Our target was a polyketide cyclase from Branchiibius: MTSVTVRAHSTADPGRLWRAASEFARHSAYFPFTKVTVTSGAGDQVGDTIVGTTRIGPVTLADPMTITTYDAPQAYAVRKTGSVLTGEVHVQVHPHGDGSQVVWTADVVPAWRWARIAGPVNTLISRAVYQHAVSAMARTAESLDG

We started from this 68-residue minibinder: SLDELIDALLPRFFELRARLEAAPSPEDRADFGGVAYFLAGAYILKGIYEVEERARERGEEPDFSEFN

In silico complex, binder last:
């Protein structure tokens, strides 16, 4: 199973990029047609839960997840807990050049018997969507008050 | 193309939705979830590309606020 890794450079300091990447409600602006909500806790501890809900065309998808690692201000990880997707996402923020970089690694596949056949398509679409999201995080960080 | 993917999956999406409305099935629910996931991905990426294309044609930065 091939993981997808995407990254984006930001001119913002690592602290602002961390805020852009780790404040989960902001993810609603990074993932088109998707609202991201913290559903238990404040979204900053292991065990807190988050749901992404995508509504586009005739499709509605719920994507619940649980925080499995929260090492502020450097890294977090979430595990998919719903019936549609399985796997984990790992996010890291570090200094990079005169600014910062976010690294997004997703080992996420549909929990579907045909997922192996659809693997290359999933990789292509996922890489593009995740790259869009991390680029949006980097740009948002540049506009945050530091 | 994303349009071809959407065209290929959309009839199956509606078929599975109708089957699940008539009778629950673990296999149909799993199939529906998988089809829905790929449809959502294709629509999302198509939306992103359309915004980027419009911005390029106008010589502007892309504005993704319509997705919020």
């Amino acid at each position: 199973m091939t993981s997808v890794t995407v990254r984006a450079h930001s001119t913002a300091d690592p602290g602002r990029l961390w805020r852009a990447a780790s404040e989960f409600a902001r993810h609603s602006a990074y993932f088109p047609f998707t609202k991201v909500t913290v559903t238990s806790g404040a979204g900053d501890q292991v065990g807190d839960t988050i749901v992404g809900t995508t509504r586009i065309g005739p499709v509605t998808l719920a994507d619940p997840m649980t925080i499995t690692t929260y090492d502020a201000p450097q890294a977090y990880a979430v595990r998919k807990t719903g019936s549609v997707l399985t796997g984990e996402v790992h996010v890291q923020v570090h200094p990079h050049g005169d600014g910062s970089q976010v690294v997004w690694t997703a080992d996420v596949v549909p929990a579907w018997r045909w997922a192996r056949i659809a693997g290359p398509v999933n990789t292509l679409i996922s890489r593009a969507v995740y790259q869009h999201a991390v680029s949006a995080m980097a740009r948002t960080a540049e506009s945050l008050d530091g | 193309s994303l349009d071809e993917l959407i065209d290929a999956l959309l009839p199956r999406f509606f078929e599975l939705r109708a089957r699940l409305e008539a009778a629950p099935s673990p296999e149909d629910r799993a199939d529906f979830g998988g089809v829905a996931y790929f449809l959502a991905g294709a629509y999302i990426l198509k939306g992103i590309y359309e915004v980027e294309e419009r911005a390029r044609e106008r010589g502007e930065e892309p504005d993704f606020s319509e997705f919020n």

The site was largely hydrophobic. The binder's first helix rested on target Pro58 and Val59, its second met Leu61, Trp112 and the target helix bearing Ile125 and Val129, and its tail loop reached target Pro32 and Phe33. Every structure, gain, loss and tie here was computed rather than measured.

## Binder positions 38 and 64

With leucine in place of Phe38 and threonine in place of Phe64, predicted recognition of the target was poorer. The smaller leucine lost target Pro110, Ala118 and Val121, perhaps outweighing the threonine's new hydrogen bond to target His132. The starting design remained the current lead.

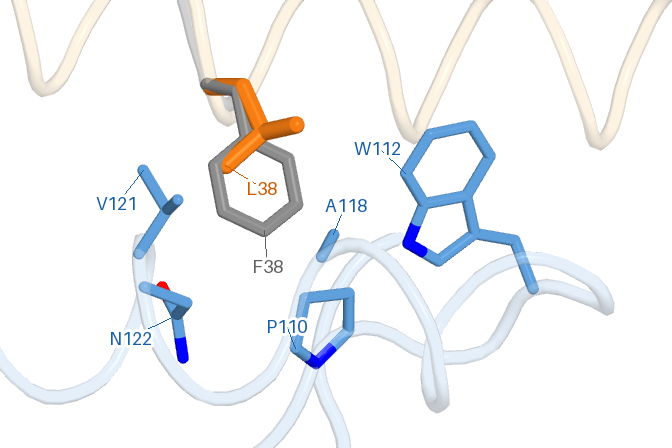
Leucine (orange) in place of Phe38 (gray), with target residues including Trp112 and Asn122 in blue. In every panel, a dashed line is a polar contact in that particular model; the description keeps to bonds found in a majority of the models.

## Binder positions 37 and 38

Given tryptophan in place of both Tyr37 and Phe38, the binder was predicted to bind far worse. Position 37 lost its hydrogen bond to target Ser126, and position 38 left target Trp112. Two bulky neighbours may have fitted poorly on the second helix.

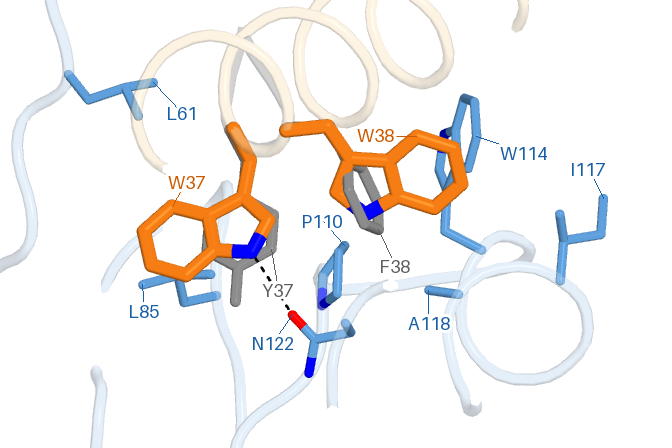
Tryptophan in place of Tyr37 and Phe38, near target Leu85, Ile117 and Asn122.

## Binder positions 33 and 37

For lysine in place of Gly33 and phenylalanine in place of Tyr37, binding was expected to fall sharply. The lysine bonded to target Ser83, but without its hydroxyl, ring 37 lost hydrogen bonds to target Asn122 and Ser126. Either mutation could have been responsible.

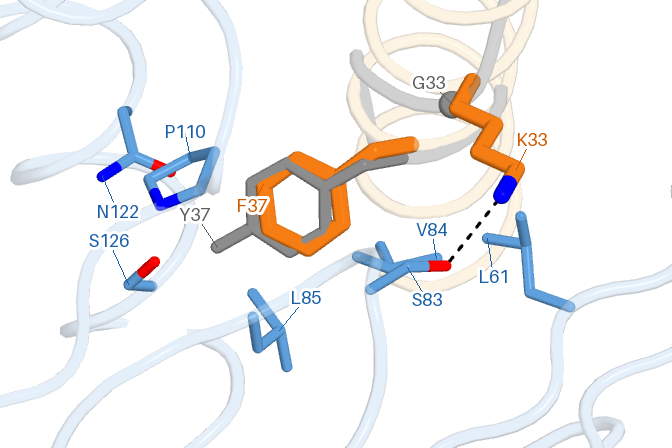
Lysine in place of Gly33 and phenylalanine in place of Tyr37, near target Ser83, Asn122 and Ser126.

## Binder positions 41 and 44

With glutamine in place of both Gly41 and Ile44, computed affinity improved over the current lead. Glycine had only grazed the target, whereas Gln41 hydrogen-bonded to target Ser126. Gln44 kept isoleucine's contact with target Pro32 and added bonds to that residue's backbone and to target Thr34. The amides apparently satisfied polar groups amid this greasy surface, and both were carried forward.

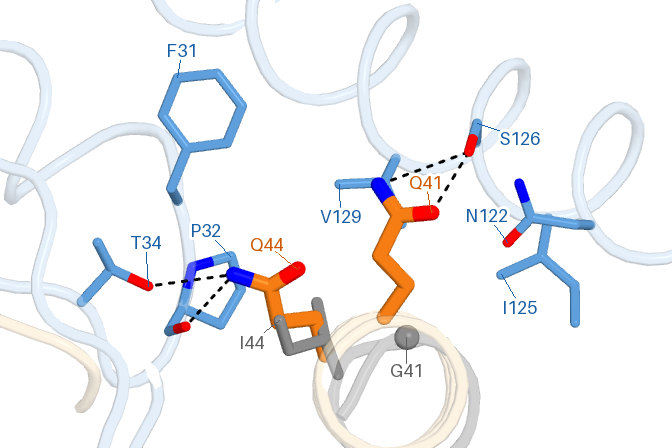
Glutamine in place of Gly41 and Ile44, near target Pro32, Thr34 and Ser126.

## Binder positions 30 and 67

The predicted affinity with lysine in place of both Ala30 and Phe67 trailed that of the current lead. Position 30 remained peripheral, while Lys67 stayed against target Pro32 and Phe33 and gained a backbone hydrogen bond. These contacts did not explain the loss.

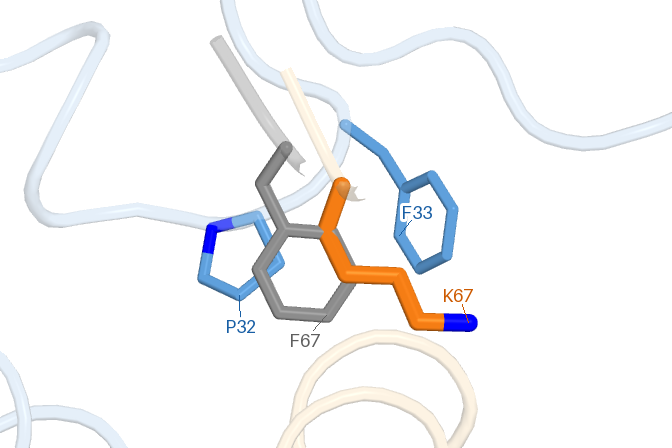
Lysine in place of Phe67, beside target Pro32 and Phe33.

## Binder position 67

With leucine in place of Phe67, modelled recognition was better. Leucine preserved the packing against target Pro32 and Phe33 and added a backbone-to-backbone hydrogen bond with the latter. Its shape may have let the tail settle more comfortably. This mutant became the current lead.

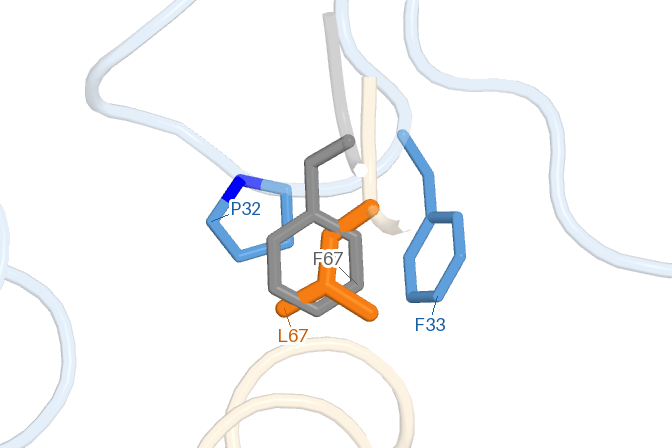
Leucine in place of Phe67, beside target Pro32 and Phe33.

## Binder positions 13 and 37

Given histidine in place of Phe13 and lysine in place of Tyr37, the binder was predicted to bind better. His13 kept target Val59 but released Pro58, which binder Leu10 and Arg17 now engaged. Lys37 lay along target Leu61, Leu85 and Val109, presumably using its hydrocarbon stem, despite the like charge of target Lys80 nearby. Both mutations were kept, their separate contributions unknown.

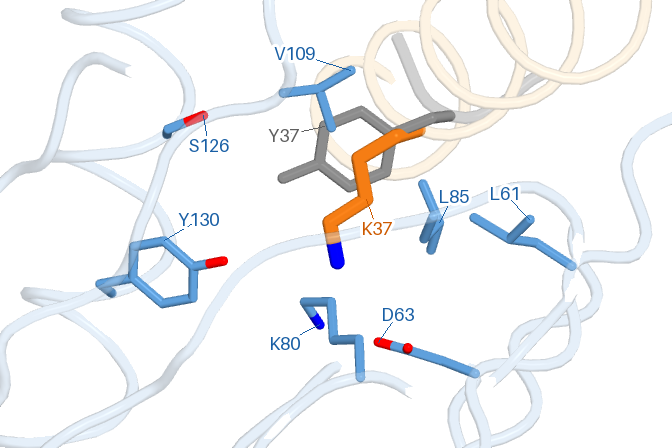
Lysine in place of Tyr37, among target Leu61, Lys80, Leu85 and Val109.

## Binder positions 44 and 67

For isoleucine in place of Gln44 and phenylalanine in place of Leu67, binding was expected to fall steeply. These reversions still packed against the target but lost hydrogen bonds to its Pro32, Phe33 and Thr34, suggesting that this stretch rewarded more than hydrophobic contact.

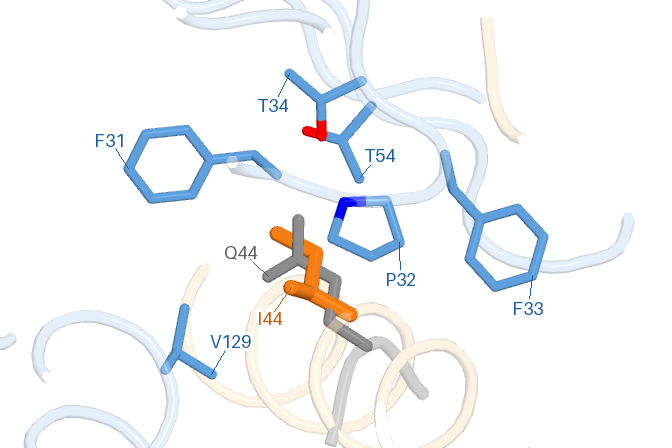
Isoleucine in place of Gln44, near target Pro32, Thr34 and Thr54.

## Binder position 10

With tyrosine in place of Leu10, computed affinity declined. Leucine had rested on target Pro58, while the larger ring only brushed it. Binder Leu39 and Tyr43 also lost contacts with that loop, hinting at a disturbed fit.

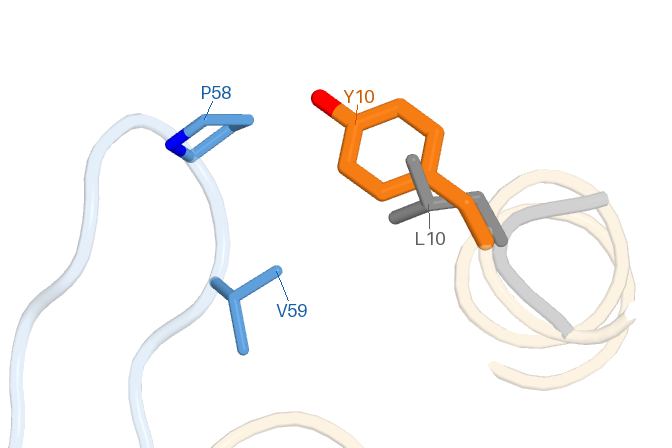
Tyrosine in place of Leu10, near target Pro58 and Val59.

## Binder position 9

The predicted affinity conferred by isoleucine in place of Leu9 roughly equalled that of the current lead. Both isomers lay against target Trp114, which seemed indifferent to their branching. The mutation was not kept.

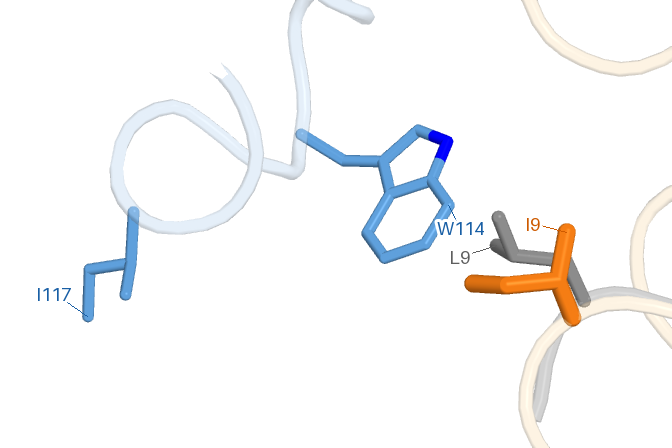
Isoleucine in place of Leu9, near target Trp114 and Ile117.

## Binder positions 37 and 67

With isoleucine in place of both Lys37 and Leu67, modelled recognition was much poorer. Position 67 kept its contacts, but the shorter Ile37 traded target Leu85 and Val109 for Val84. Lost reach was a plausible cause, though neither mutation was tested alone.

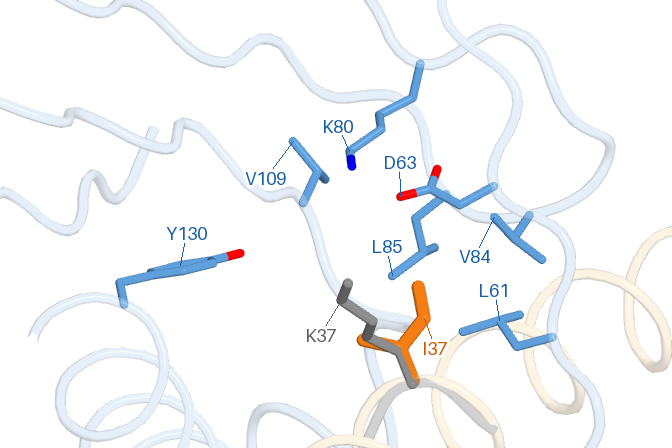
Isoleucine in place of Lys37, near target Val84, Leu85 and Val109.

## Binder positions 30 and 48

Given proline in place of Ala30 and tyrosine in place of Ile48, the binder was predicted to bind worse. Tyr48 added a hydrogen bond to the backbone of target Tyr30, but binder Leu10 and Tyr43 slipped off target Pro58. The proline made no lasting contact and may have strained its helix.

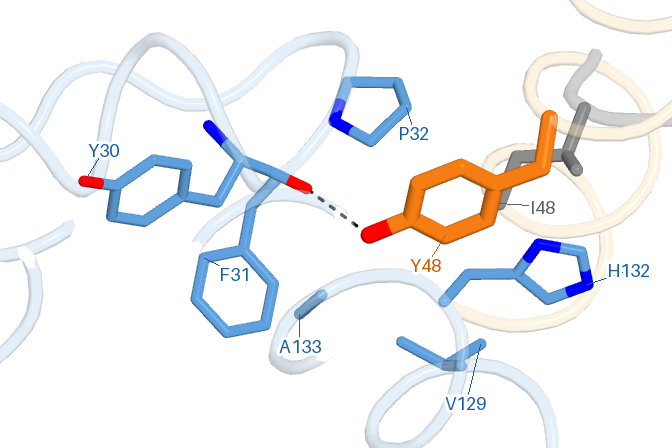
Tyrosine in place of Ile48, near target Tyr30, Pro32 and His132.

## Binder positions 9 and 42

For phenylalanine in place of Leu9 and valine in place of Ala42, binding was expected to hold. Phe9 still met target Trp114. Val42 gained packing against target Ile125 as binder Phe38 lost it, possibly an even trade. Neither mutation was kept.

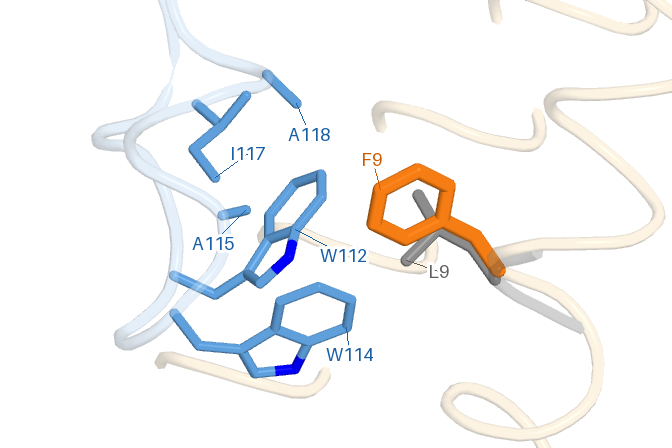
Phenylalanine in place of Leu9, near target Trp114 and Ile117.

## Binder position 10 again

With glycine in place of Leu10, computed affinity dropped below the current lead's. Removing the side chain removed its packing against target Pro58, and a new hydrogen bond there from binder His13 apparently did not compensate. Glycine may also have loosened the helix.

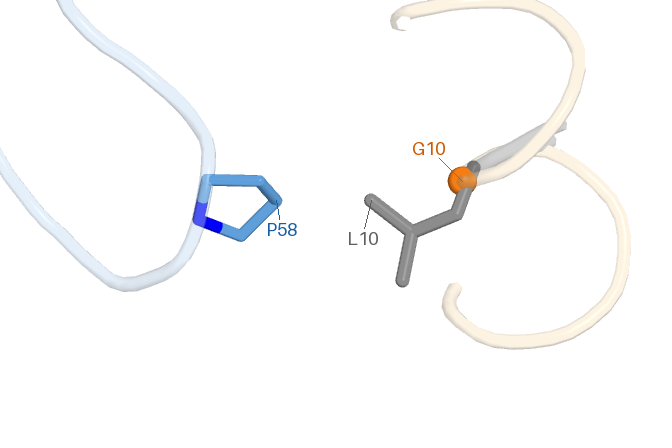
Glycine in place of Leu10, beside target Pro58.

## Binder positions 30 and 32

The predicted affinity with methionine in place of Ala30 and tryptophan in place of Phe32 trailed that of the current lead. Both larger side chains added packing around target Val84. However, binder His13 and Arg17 lost their hold on target Val59 and Pro58, which perhaps cost more.

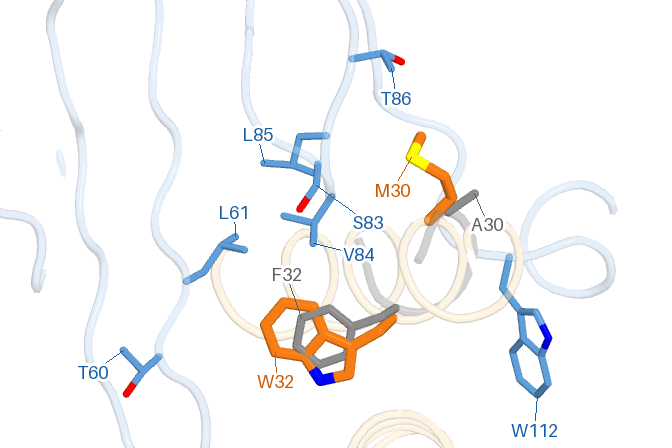
Methionine in place of Ala30 and tryptophan in place of Phe32, near target Leu61, Val84 and Thr86.

## Binder positions 32 and 41

With methionine in place of both Phe32 and Gln41, modelled recognition was poorer. Met32 let go of target Val84. Met41 reached target Tyr130 but could not reproduce glutamine's hydrogen bond to target Ser126. Either loss might have mattered.

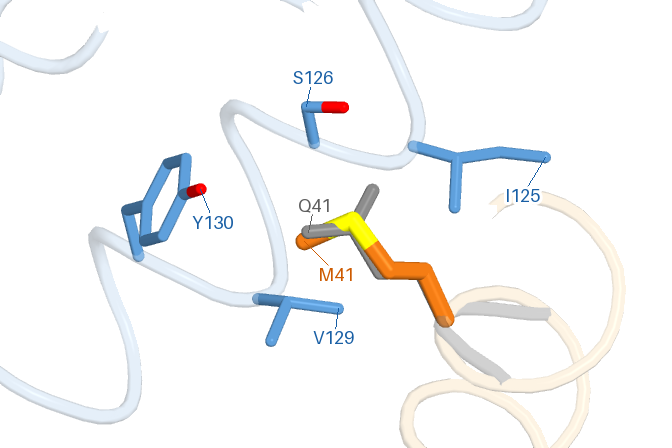
Methionine in place of Gln41, near target Ser126, Val129 and Tyr130.

## Binder positions 29 and 49

Given methionine in place of Arg29 and isoleucine in place of Tyr49, the binder was predicted to bind about as well as before. Position 29 loosened from target Ser83, and position 49 lost a glancing contact with target Ala128. Both seemed peripheral, and the current lead stood.

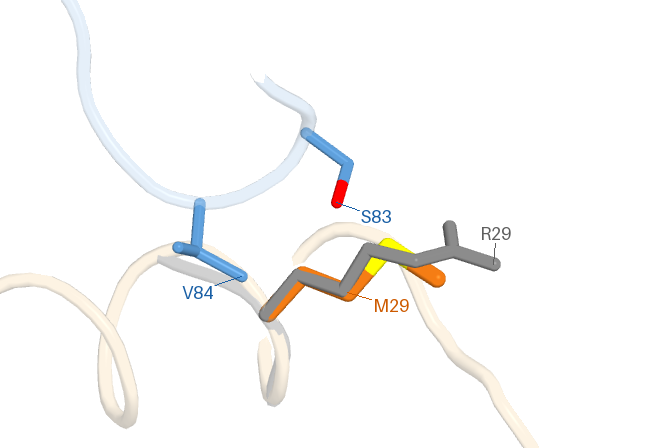
Methionine in place of Arg29, near target Ser83 and Val84.

## What the predictions favored

The best design overall was this one: SLDELIDALLPRHFELRARLEAAPSPEDRADFGGVAKFLAQAYQLKGIYEVEERARERGEEPDFSELN

It carried histidine in place of Phe13, lysine in place of Tyr37, glutamine in place of Gly41 and Ile44, and leucine in place of Phe67. Its predicted binding was far better than the starting design's, with a confidently modelled interface.

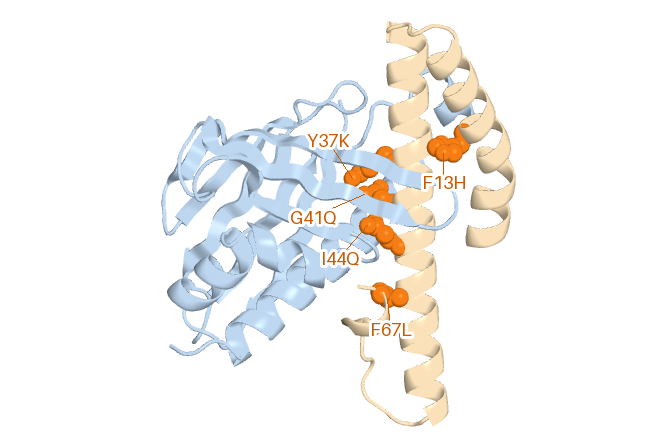
The final complex, with the target pale blue, the binder pale orange and the mutated side chains as orange spheres.

The predictions favored hydrophobic packing punctuated by hydrogen bonds. On the second helix, that meant glutamines at 41 and 44 for target Ser126, Thr34 and the Pro32 backbone, and a long lysine at 37 reaching target Leu85 and Val109. Binder Phe38, Leu45 and Ile48 supplied the surrounding nonpolar contact. In the tail, leucine at 67 suited target Pro32 and Phe33. On the first helix, a medium-sized leucine at 10, alongside His13 and Arg17, held the target's Pro58 loop, while position 9 accepted other hydrophobic residues.

The predictions disfavored glycine or tyrosine at 10, paired tryptophans at 37 and 38, and mutants that replaced either glutamine with a nonpolar residue. Extra packing elsewhere did not pay when the grip on the target's Pro58 loop weakened.